# Substitutions in a minibinder against an OmpH family protein

The target is an OmpH family outer membrane protein from Prevotellaceae.

Target sequence: MRLLALCLTMLACGYMYAQDSTMHKQSQQLKYGYFSYKQALETMSGYGLAQQSVANLKAKYDAEMRRVEEEFNVKYEEFLDGQRDFAPSILKKRQAEIKELMEKNLAFKDEAKRQLQQAETEAFAQLKTKLANAILKVGKERGYAFILNTDSNSVPFINPAYGEDALQYIREAARQ

Starting binder, the first reference: QSRRLSEAERERLRELRRRYQDEFDEAKREYLRKRAENGGRPGGHFEEASVAVILRALEALIRLTEIQEVIDAG

Folding the sequences together gives this model.
Amino acid sequence: MRLLALCLTMLACGYMYAQDSTMHKQSQQLKYGYFSYKQALETMSGYGLAQQSVANLKAKYDAEMRRVEEEFNVKYEEFLDGQRDFAPSILKKRQAEIKELMEKNLAFKDEAKRQLQQAETEAFAQLKTKLANAILKVGKERGYAFILNTDSNSVPFINPAYGEDALQYIREAARQ
Amino acid sequence: QSRRLSEAERERLRELRRRYQDEFDEAKREYLRKRAENGGRPGGHFEEASVAVILRALEALIRLTEIQEVIDAG
Repeated sequence: MRLLALCLTMLACGYMYAQDSTMHKQSQQLKYGYFSYKQALETMSGYGLAQQSVANLKAKYDAEMRRVEEEFNVKYEEFLDGQRDFAPSILKKRQAEIKELMEKNLAFKDEAKRQLQQAETEAFAQLKTKLANAILKVGKERGYAFILNTDSNSVPFINPAYGEDALQYIREAARQ
Repeated sequence: QSRRLSEAERERLRELRRRYQDEFDEAKREYLRKRAENGGRPGGHFEEASVAVILRALEALIRLTEIQEVIDAG
């Protein structure tokens, strides 16, 4: 009975060591991908249209801001040049009008900034979702443990023996 | 019942007027300089620095007008 129990214990330990060795072999086979997120995004179908959409809206706001600035300059310069000709009550009314116009134009500038930020977020939202799905697909298909973004020098060293450049795979997957 | 201004009071008001005139003139010069730098436009009156210059000129002119009314009344 003691010899059988020792033999069963030794067989179980041997089985555990064999499984542990197999797990170490599997962990030594880790593979990762790397790519530039920016380069992948910029080459997607629809990137140019999204960028143009935001640029067009910016151009419209810039044109309106130029128009309202010129309107203000005319009124302000007329006030600066003609202040001696106004009765005191008219002068105070003109001052109030200039202050109100300044405040209105500043509020418009702030609203334009908010609208441009929102438009940029919305314009790229679908592209970023497609890119995220492409990254996931490529990582699963190629058996990567993870994929590194190389933008902003965030990965200072890559050993090509253990990692794979995934840019072209991700670009092809994102075209769909 | 109206109180006439003493000569000392009038001179103090004239000095205060000179100070606000200098503030107005300086703010006007800075506005015109910024406009010339931007091809004949203010560098955006939407910028904080340009807004401050415009408001200083408006306030100085309000004070000049008020002081002159007091001087003329007395």

All structures and outcomes here are computed predictions, untested by experiment.

## Variant 1

What happens when the binder changes Gly43 to Asp, Ile62 to Met and Glu69 to Ile?

Prediction: The variant is a comparable predicted binder, so the reference stays. Met62 extends the old contact with target Gln95 to Ala96 and Lys99, and Ile69 reaches target Lys92 as well as Pro88. However, the binder shifts and its Tyr31 loses a hydrogen bond to target Glu77, so gains and losses may cancel.

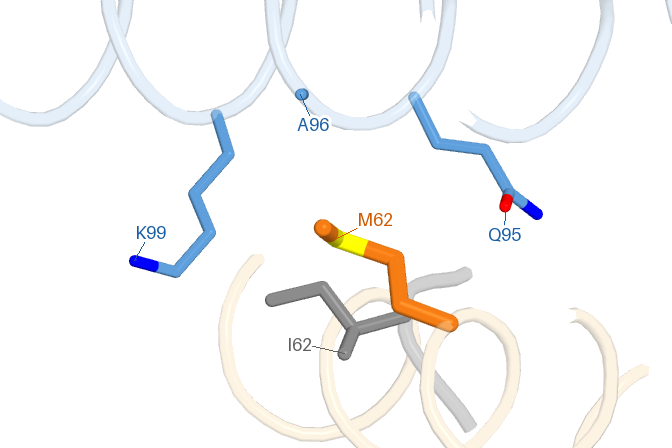
Ile62 to Met, with the old binder overlaid on the new pose: old side chain gray, new one orange, and target Gln95, Ala96 and Lys99 blue. Dashes in these pictures mark polar contacts in a single prediction; the discussion ignores those that don't recur across predictions.

## Variant 2

How does the binder fare with Phe24 to Val, Arg35 to Phe and Phe46 to Ser?

Prediction: It is a much poorer predicted binder and cannot be placed reliably. In the reference, Phe24 rests on target Leu80, Arg35 pairs with target Glu77, and Phe46 covers a patch including target Met65, Val68 and Leu106. Losing a salt bridge and hydrophobic bulk together probably removes too much support.

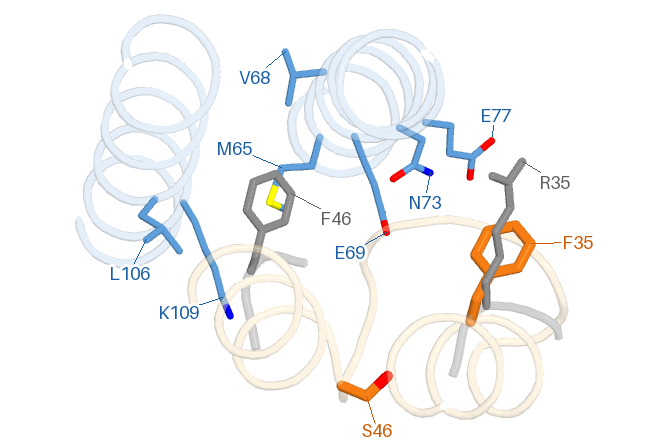
Phe46 to Ser and Arg35 to Phe, overlaid on the reference pose near target Met65, Val68, Glu77 and Leu106.

## Variant 3

What follows from Pro42 to Thr, Gly44 to His and Phe46 to Leu in the binder's loop?

Prediction: Predicted binding is about the same. Leu46 loses target Val68 and Glu69 but keeps Met65, Asn105, Leu106 and Lys109, suggesting that another sizeable hydrophobic residue can serve here. Thr42 trades target Asn73 for Arg66, and His44 adds packing against target Glu69.

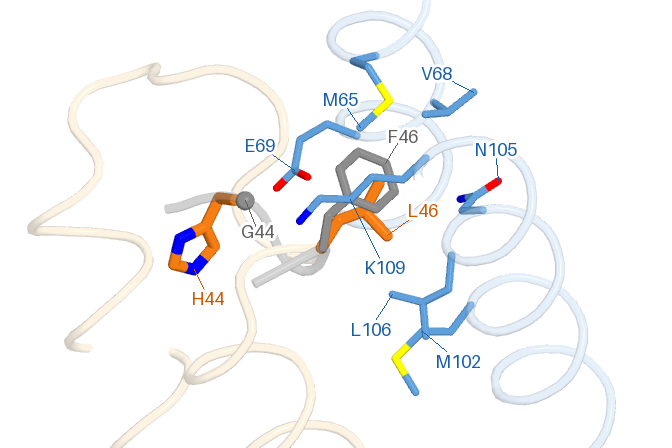
Phe46 to Leu and Gly44 to His, with target Met65, Glu69, Leu106 and Lys109.

## Variant 4

What do Val51 to Arg and Leu64 to Ala do to the binder?

Prediction: They give a better predicted binder, which becomes the reference. Val51 touched target Leu106, while the longer Arg51 also reaches target Met102, despite the like charge of target Lys109 nearby. Binder position 64 has no steady contact before or after, and binder Glu47 gains a hydrogen bond to target Asn73 as other hydrogen bonds disappear. Wider hydrophobic coverage may help, but neither substitution is tested alone.

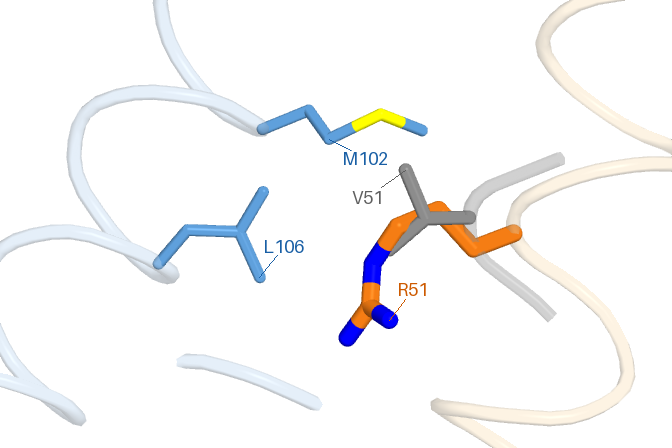
Val51 to Arg, with target Met102 and Leu106.

## Variant 5

How does the binder respond to Arg35 to Lys, Gly43 to Ile and Leu61 to Arg?

Prediction: A far poorer predicted binder results. Arg35 formed salt bridges with target Glu70 and Glu77, and Leu61 lay against target Phe79, Gln83 and Leu91. The binder now sits differently, with Lys35 against target Lys99 and neither Ile43 nor Arg61 engaged. Keeping a positive charge at 35 is not enough in this combination.

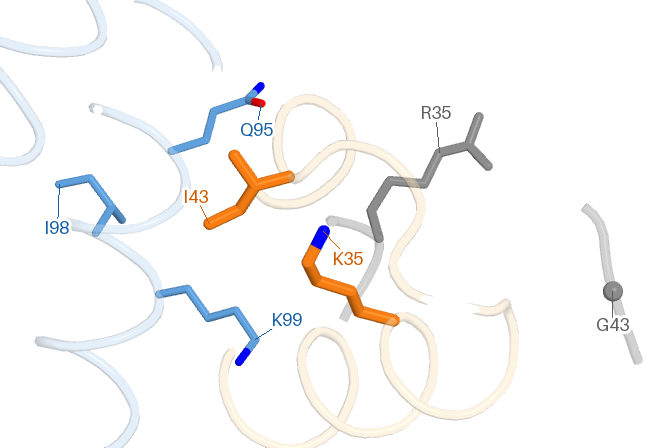
Arg35 to Lys and Gly43 to Ile, with the old binder overlaid on the new pose near target Gln95, Ile98 and Lys99.

## Variant 6

What if the binder trims Glu37 to Ala and Ile54 to Ala?

Prediction: This is a poorer predicted binder. Ala54 still meets target Phe72 and Tyr76 but no longer reaches Met102, which binder Arg51 also loses. Position 37 makes no steady contact in either form, so thinner hydrophobic packing is a plausible cause, though the substitutions are not separated.

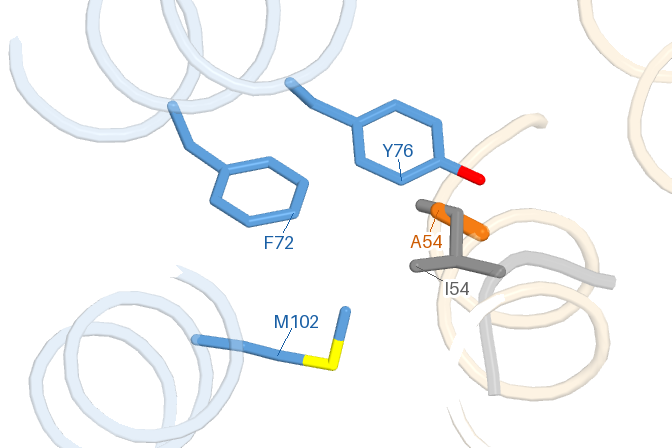
Ile54 to Ala, with target Phe72, Tyr76 and Met102.

## Variant 7

What comes of enlarging binder Tyr31 to Trp, Leu58 to Trp and Thr65 to Tyr?

Prediction: The variant is a much poorer predicted binder. Trp31 lacks tyrosine's hydrogen bond to target Glu77. Trp58 leaves target Tyr76 and Phe79 and bonds to Gln95, while Tyr65 trades target Lys92 for Pro88. The binder shifts, perhaps because the larger rings do not fit the original arrangement.

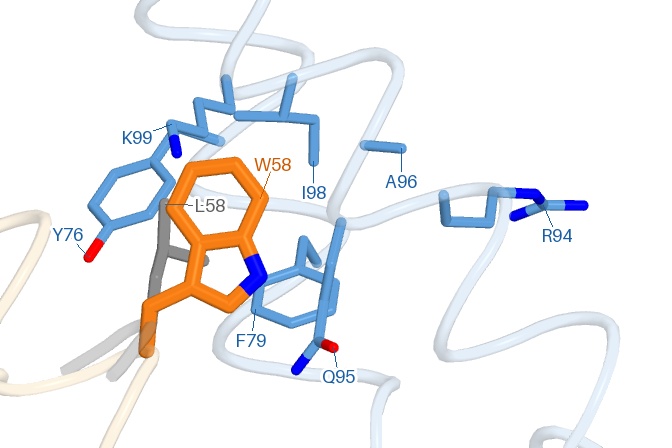
Leu58 to Trp, with target Tyr76, Phe79, Gln95, Ile98 and Lys99.

## Variant 8

Where do Arg35 to Tyr, Pro42 to Lys and Leu61 to Arg leave the binder?

Prediction: They make it a far poorer predicted binder. Tyr35 loses the salt bridges to target Glu70 and Glu77, although Lys42 takes over the pairing with Glu77. Arg61 hydrogen-bonds to target Gln83 but brings a charge beside hydrophobic Phe79 and Leu91. Either the lost arginine or the new one could be costly.

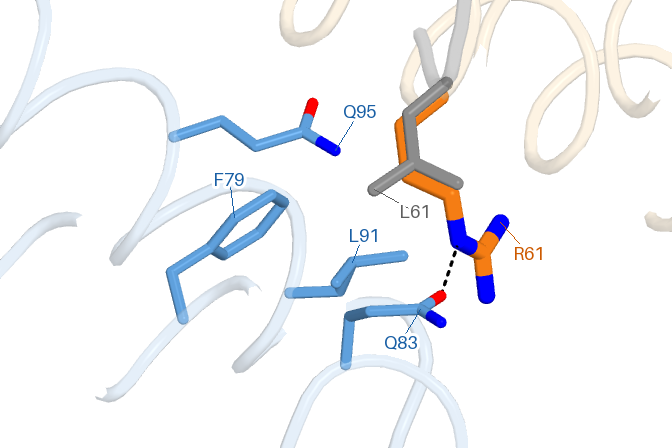
Leu61 to Arg, with target Phe79, Gln83, Leu91 and Gln95.

## Variant 9

What is the effect of binder Glu47 to Leu, Leu55 to Lys and Ala57 to Gly?

Prediction: The result is a similar predicted binder. Leu47 removes a negative charge near target Glu69 but gives up the hydrogen bond to target Asn73, possibly an even trade. Lys55 touches target Met102 as leucine did, and Gly57 loses only a glancing contact with target Tyr76.

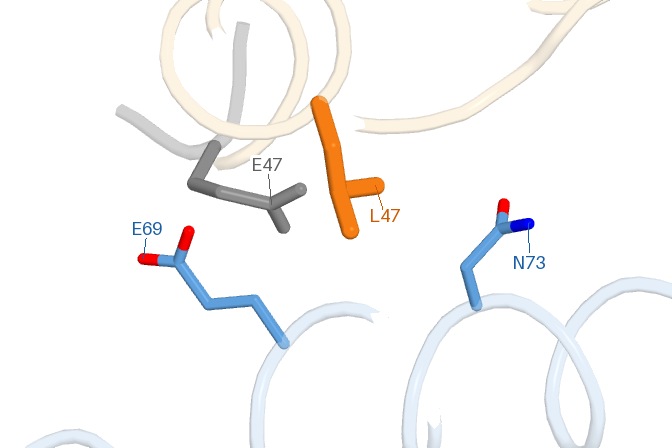
Glu47 to Leu, with target Glu69 and Asn73.

## Variant 10

How does a binder carrying Lys28 to Val and Ile62 to Tyr compare?

Prediction: As a predicted binder, it is level with the reference. Val28 keeps the contact with target Leu80, and Tyr62 keeps target Gln95 while adding Lys92. Both positions seem tolerant of different side chains.

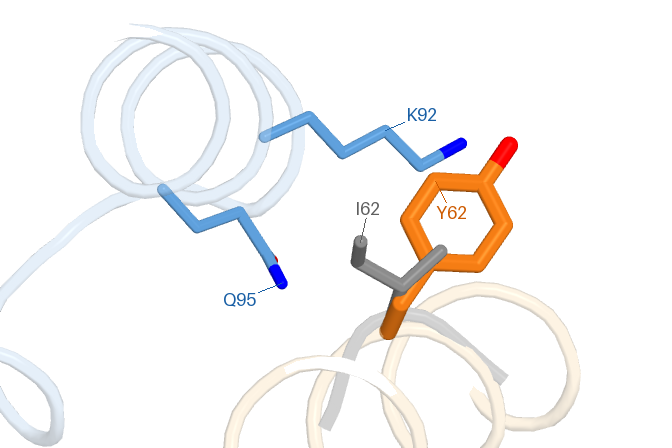
Ile62 to Tyr, with target Lys92 and Gln95.

## Variant 11

What happens with binder Tyr31 to Phe, Arg51 to Met and Leu58 to Glu?

Prediction: A much poorer predicted binder emerges, with no dependable placement on the target. Phe31 lacks the hydroxyl that bonded to target Glu77, and Met51 replaces the arginine lying on target Met102 and Leu106. Glu58 puts a charge where leucine nestled among target Tyr76, Phe79 and Ile98. Burying a charge is usually costly, but its share here is unknown.

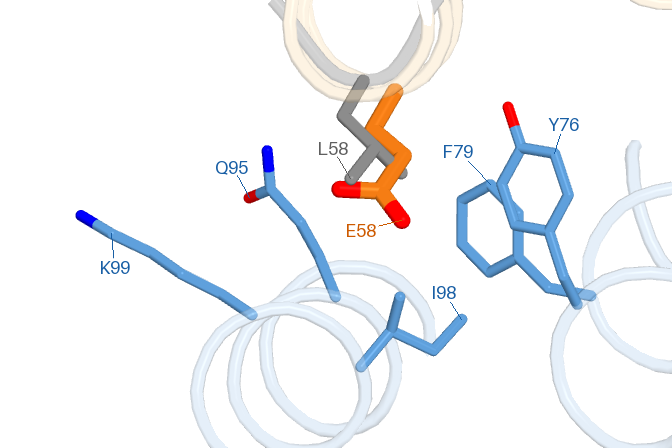
Leu58 to Glu, with target Tyr76, Phe79, Ile98 and Lys99.

## Variant 12

What if the binder's loop changes Gly40 to His and Gly43 to Lys?

Prediction: The pair yields a poorer predicted binder. His40 stays clear of the target, and position 43 goes from grazing target Glu69 to lying against Arg66. Binder Arg51 also loses target Met102. Charge repulsion or reduced loop flexibility might contribute, but the contacts do not settle the cause.

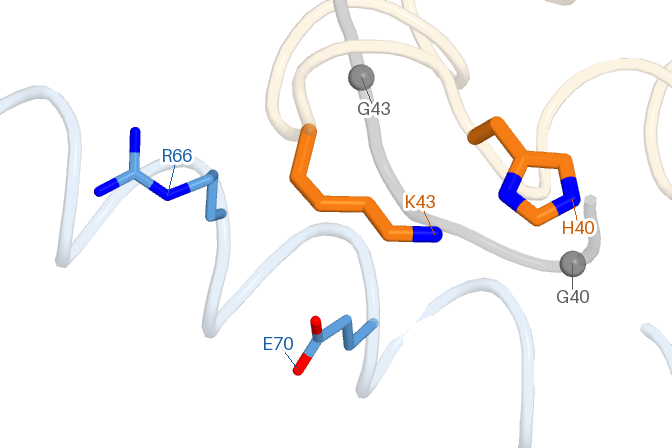
Gly43 to Lys and Gly40 to His, with target Arg66 and Glu70.

## Variant 13

How do Arg35 to Phe and Glu47 to His affect the binder?

Prediction: It becomes a far poorer predicted binder. His47 keeps the hydrogen bond to target Asn73 and adds contact with Phe72. Phe35 touches target Glu77 but cannot form arginine's salt bridges to Glu70 and Glu77. That loss is a likely explanation, though His47 may contribute.

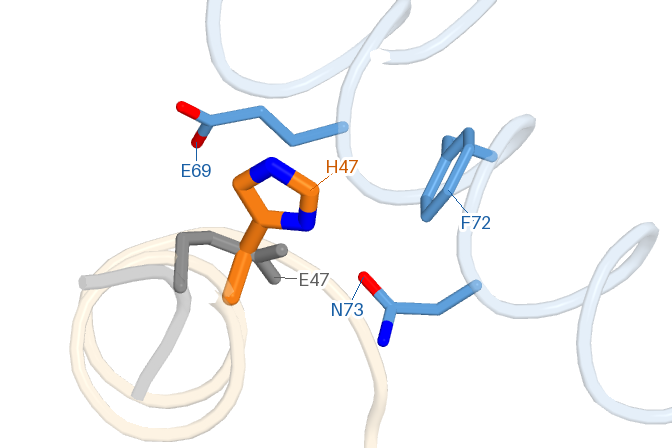
Glu47 to His, with target Glu69, Phe72 and Asn73.

## Variant 14

What results from binder Pro42 to Ala, Arg51 to Tyr and Leu61 to Ser?

Prediction: This variant is a better predicted binder and becomes the reference. Tyr51 covers target Met102 and Leu106 without placing a positive charge near Lys109. Ser61 gives up target Phe79 and Leu91 but hydrogen-bonds to Gln83 and Gln95, and Ala42 loses target Glu70. The binder shifts, bringing its Gln21 to target Gln83 and Arg84 and its Phe24 to target Phe79. Any of these changes could account for the gain.

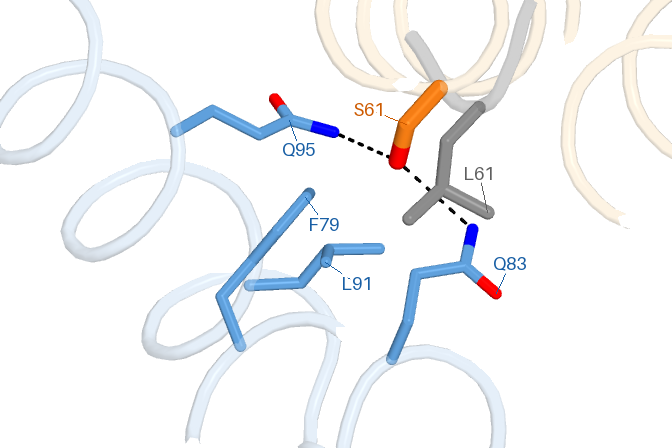
Leu61 to Ser, with target Phe79, Gln83, Leu91 and Gln95.

## Variant 15

How does the binder fare with Asp25 to Tyr and Gly43 to Arg?

Prediction: It is neither a better nor a poorer predicted binder. Tyr25 loses aspartate's salt bridge to target Arg84, suggesting that this pairing is dispensable. Arg43 only brushes target Glu69, as glycine did.

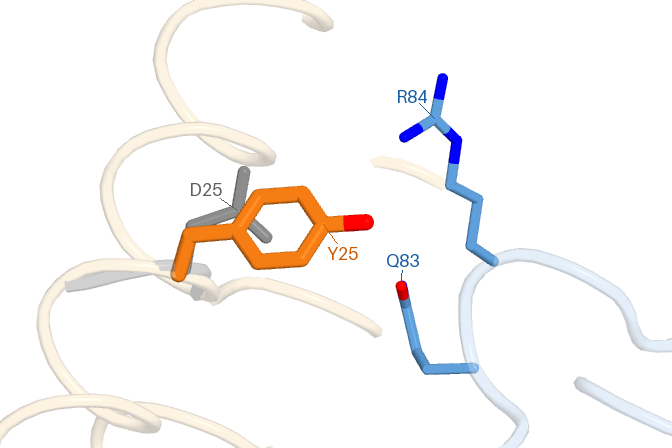
Asp25 to Tyr, with target Gln83 and Arg84.

## Variant 16

What follows from binder Gln21 to Leu and Ile62 to Arg?

Prediction: Predicted binding is essentially unchanged. Leu21 loses the hydrogen bond to target Gln83, and binder Asp25 parts from target Arg84. Arg62 keeps target Gln95 and adds Lys99. These changes may be minor or may offset each other.

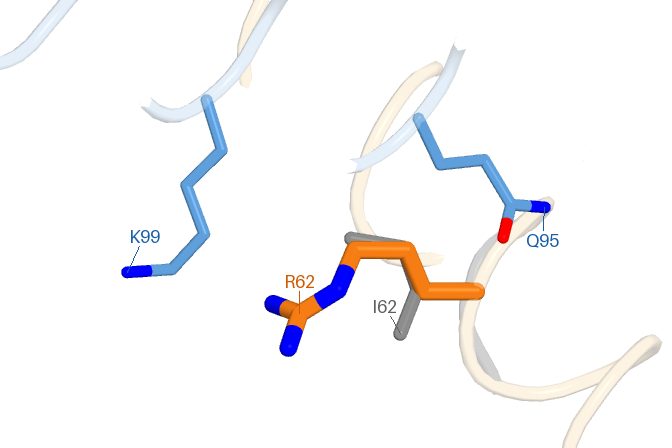
Ile62 to Arg, with target Gln95 and Lys99.

## What the target wants from a binder

Variant 14 is the best overall and a far better predicted binder than the start. It carries Pro42 to Ala, Val51 to Tyr (by way of Arg), Leu61 to Ser and Leu64 to Ala.

Final binder: QSRRLSEAERERLRELRRRYQDEFDEAKREYLRKRAENGGRAGGHFEEASYAVILRALEASIRATEIQEVIDAG

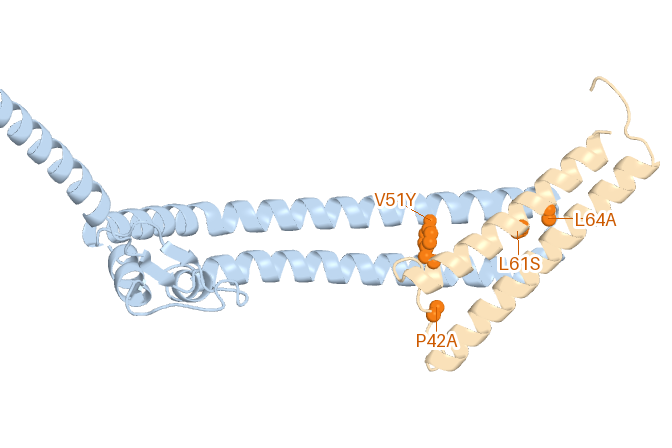
The final complex, with the target pale blue, the binder pale orange and side chains that differ from the start as orange spheres.

Because substitutions always come in groups, each position's preference is an inference. The predictions favor a hydrophobic center: binder Phe46 or Leu46 on target Met65 and Leu106, binder Ile54 on target Phe72, Tyr76 and Met102, and binder Leu58 and Phe24 around target Phe79. They also favor a large residue at binder position 51, such as Tyr, spanning target Met102 and Leu106.

Among polar contacts, they favor binder Arg35 and Tyr31 facing target Glu77, and a small hydrogen-bonding Ser61 facing target Gln83 and Gln95. Binder positions 21, 25, 28 and 62 appear more forgiving. The predictions weigh against replacing binder Arg35, shrinking Phe46 to Ser or Ile54 to Ala, and putting Glu or Trp at 58 or Arg at 61.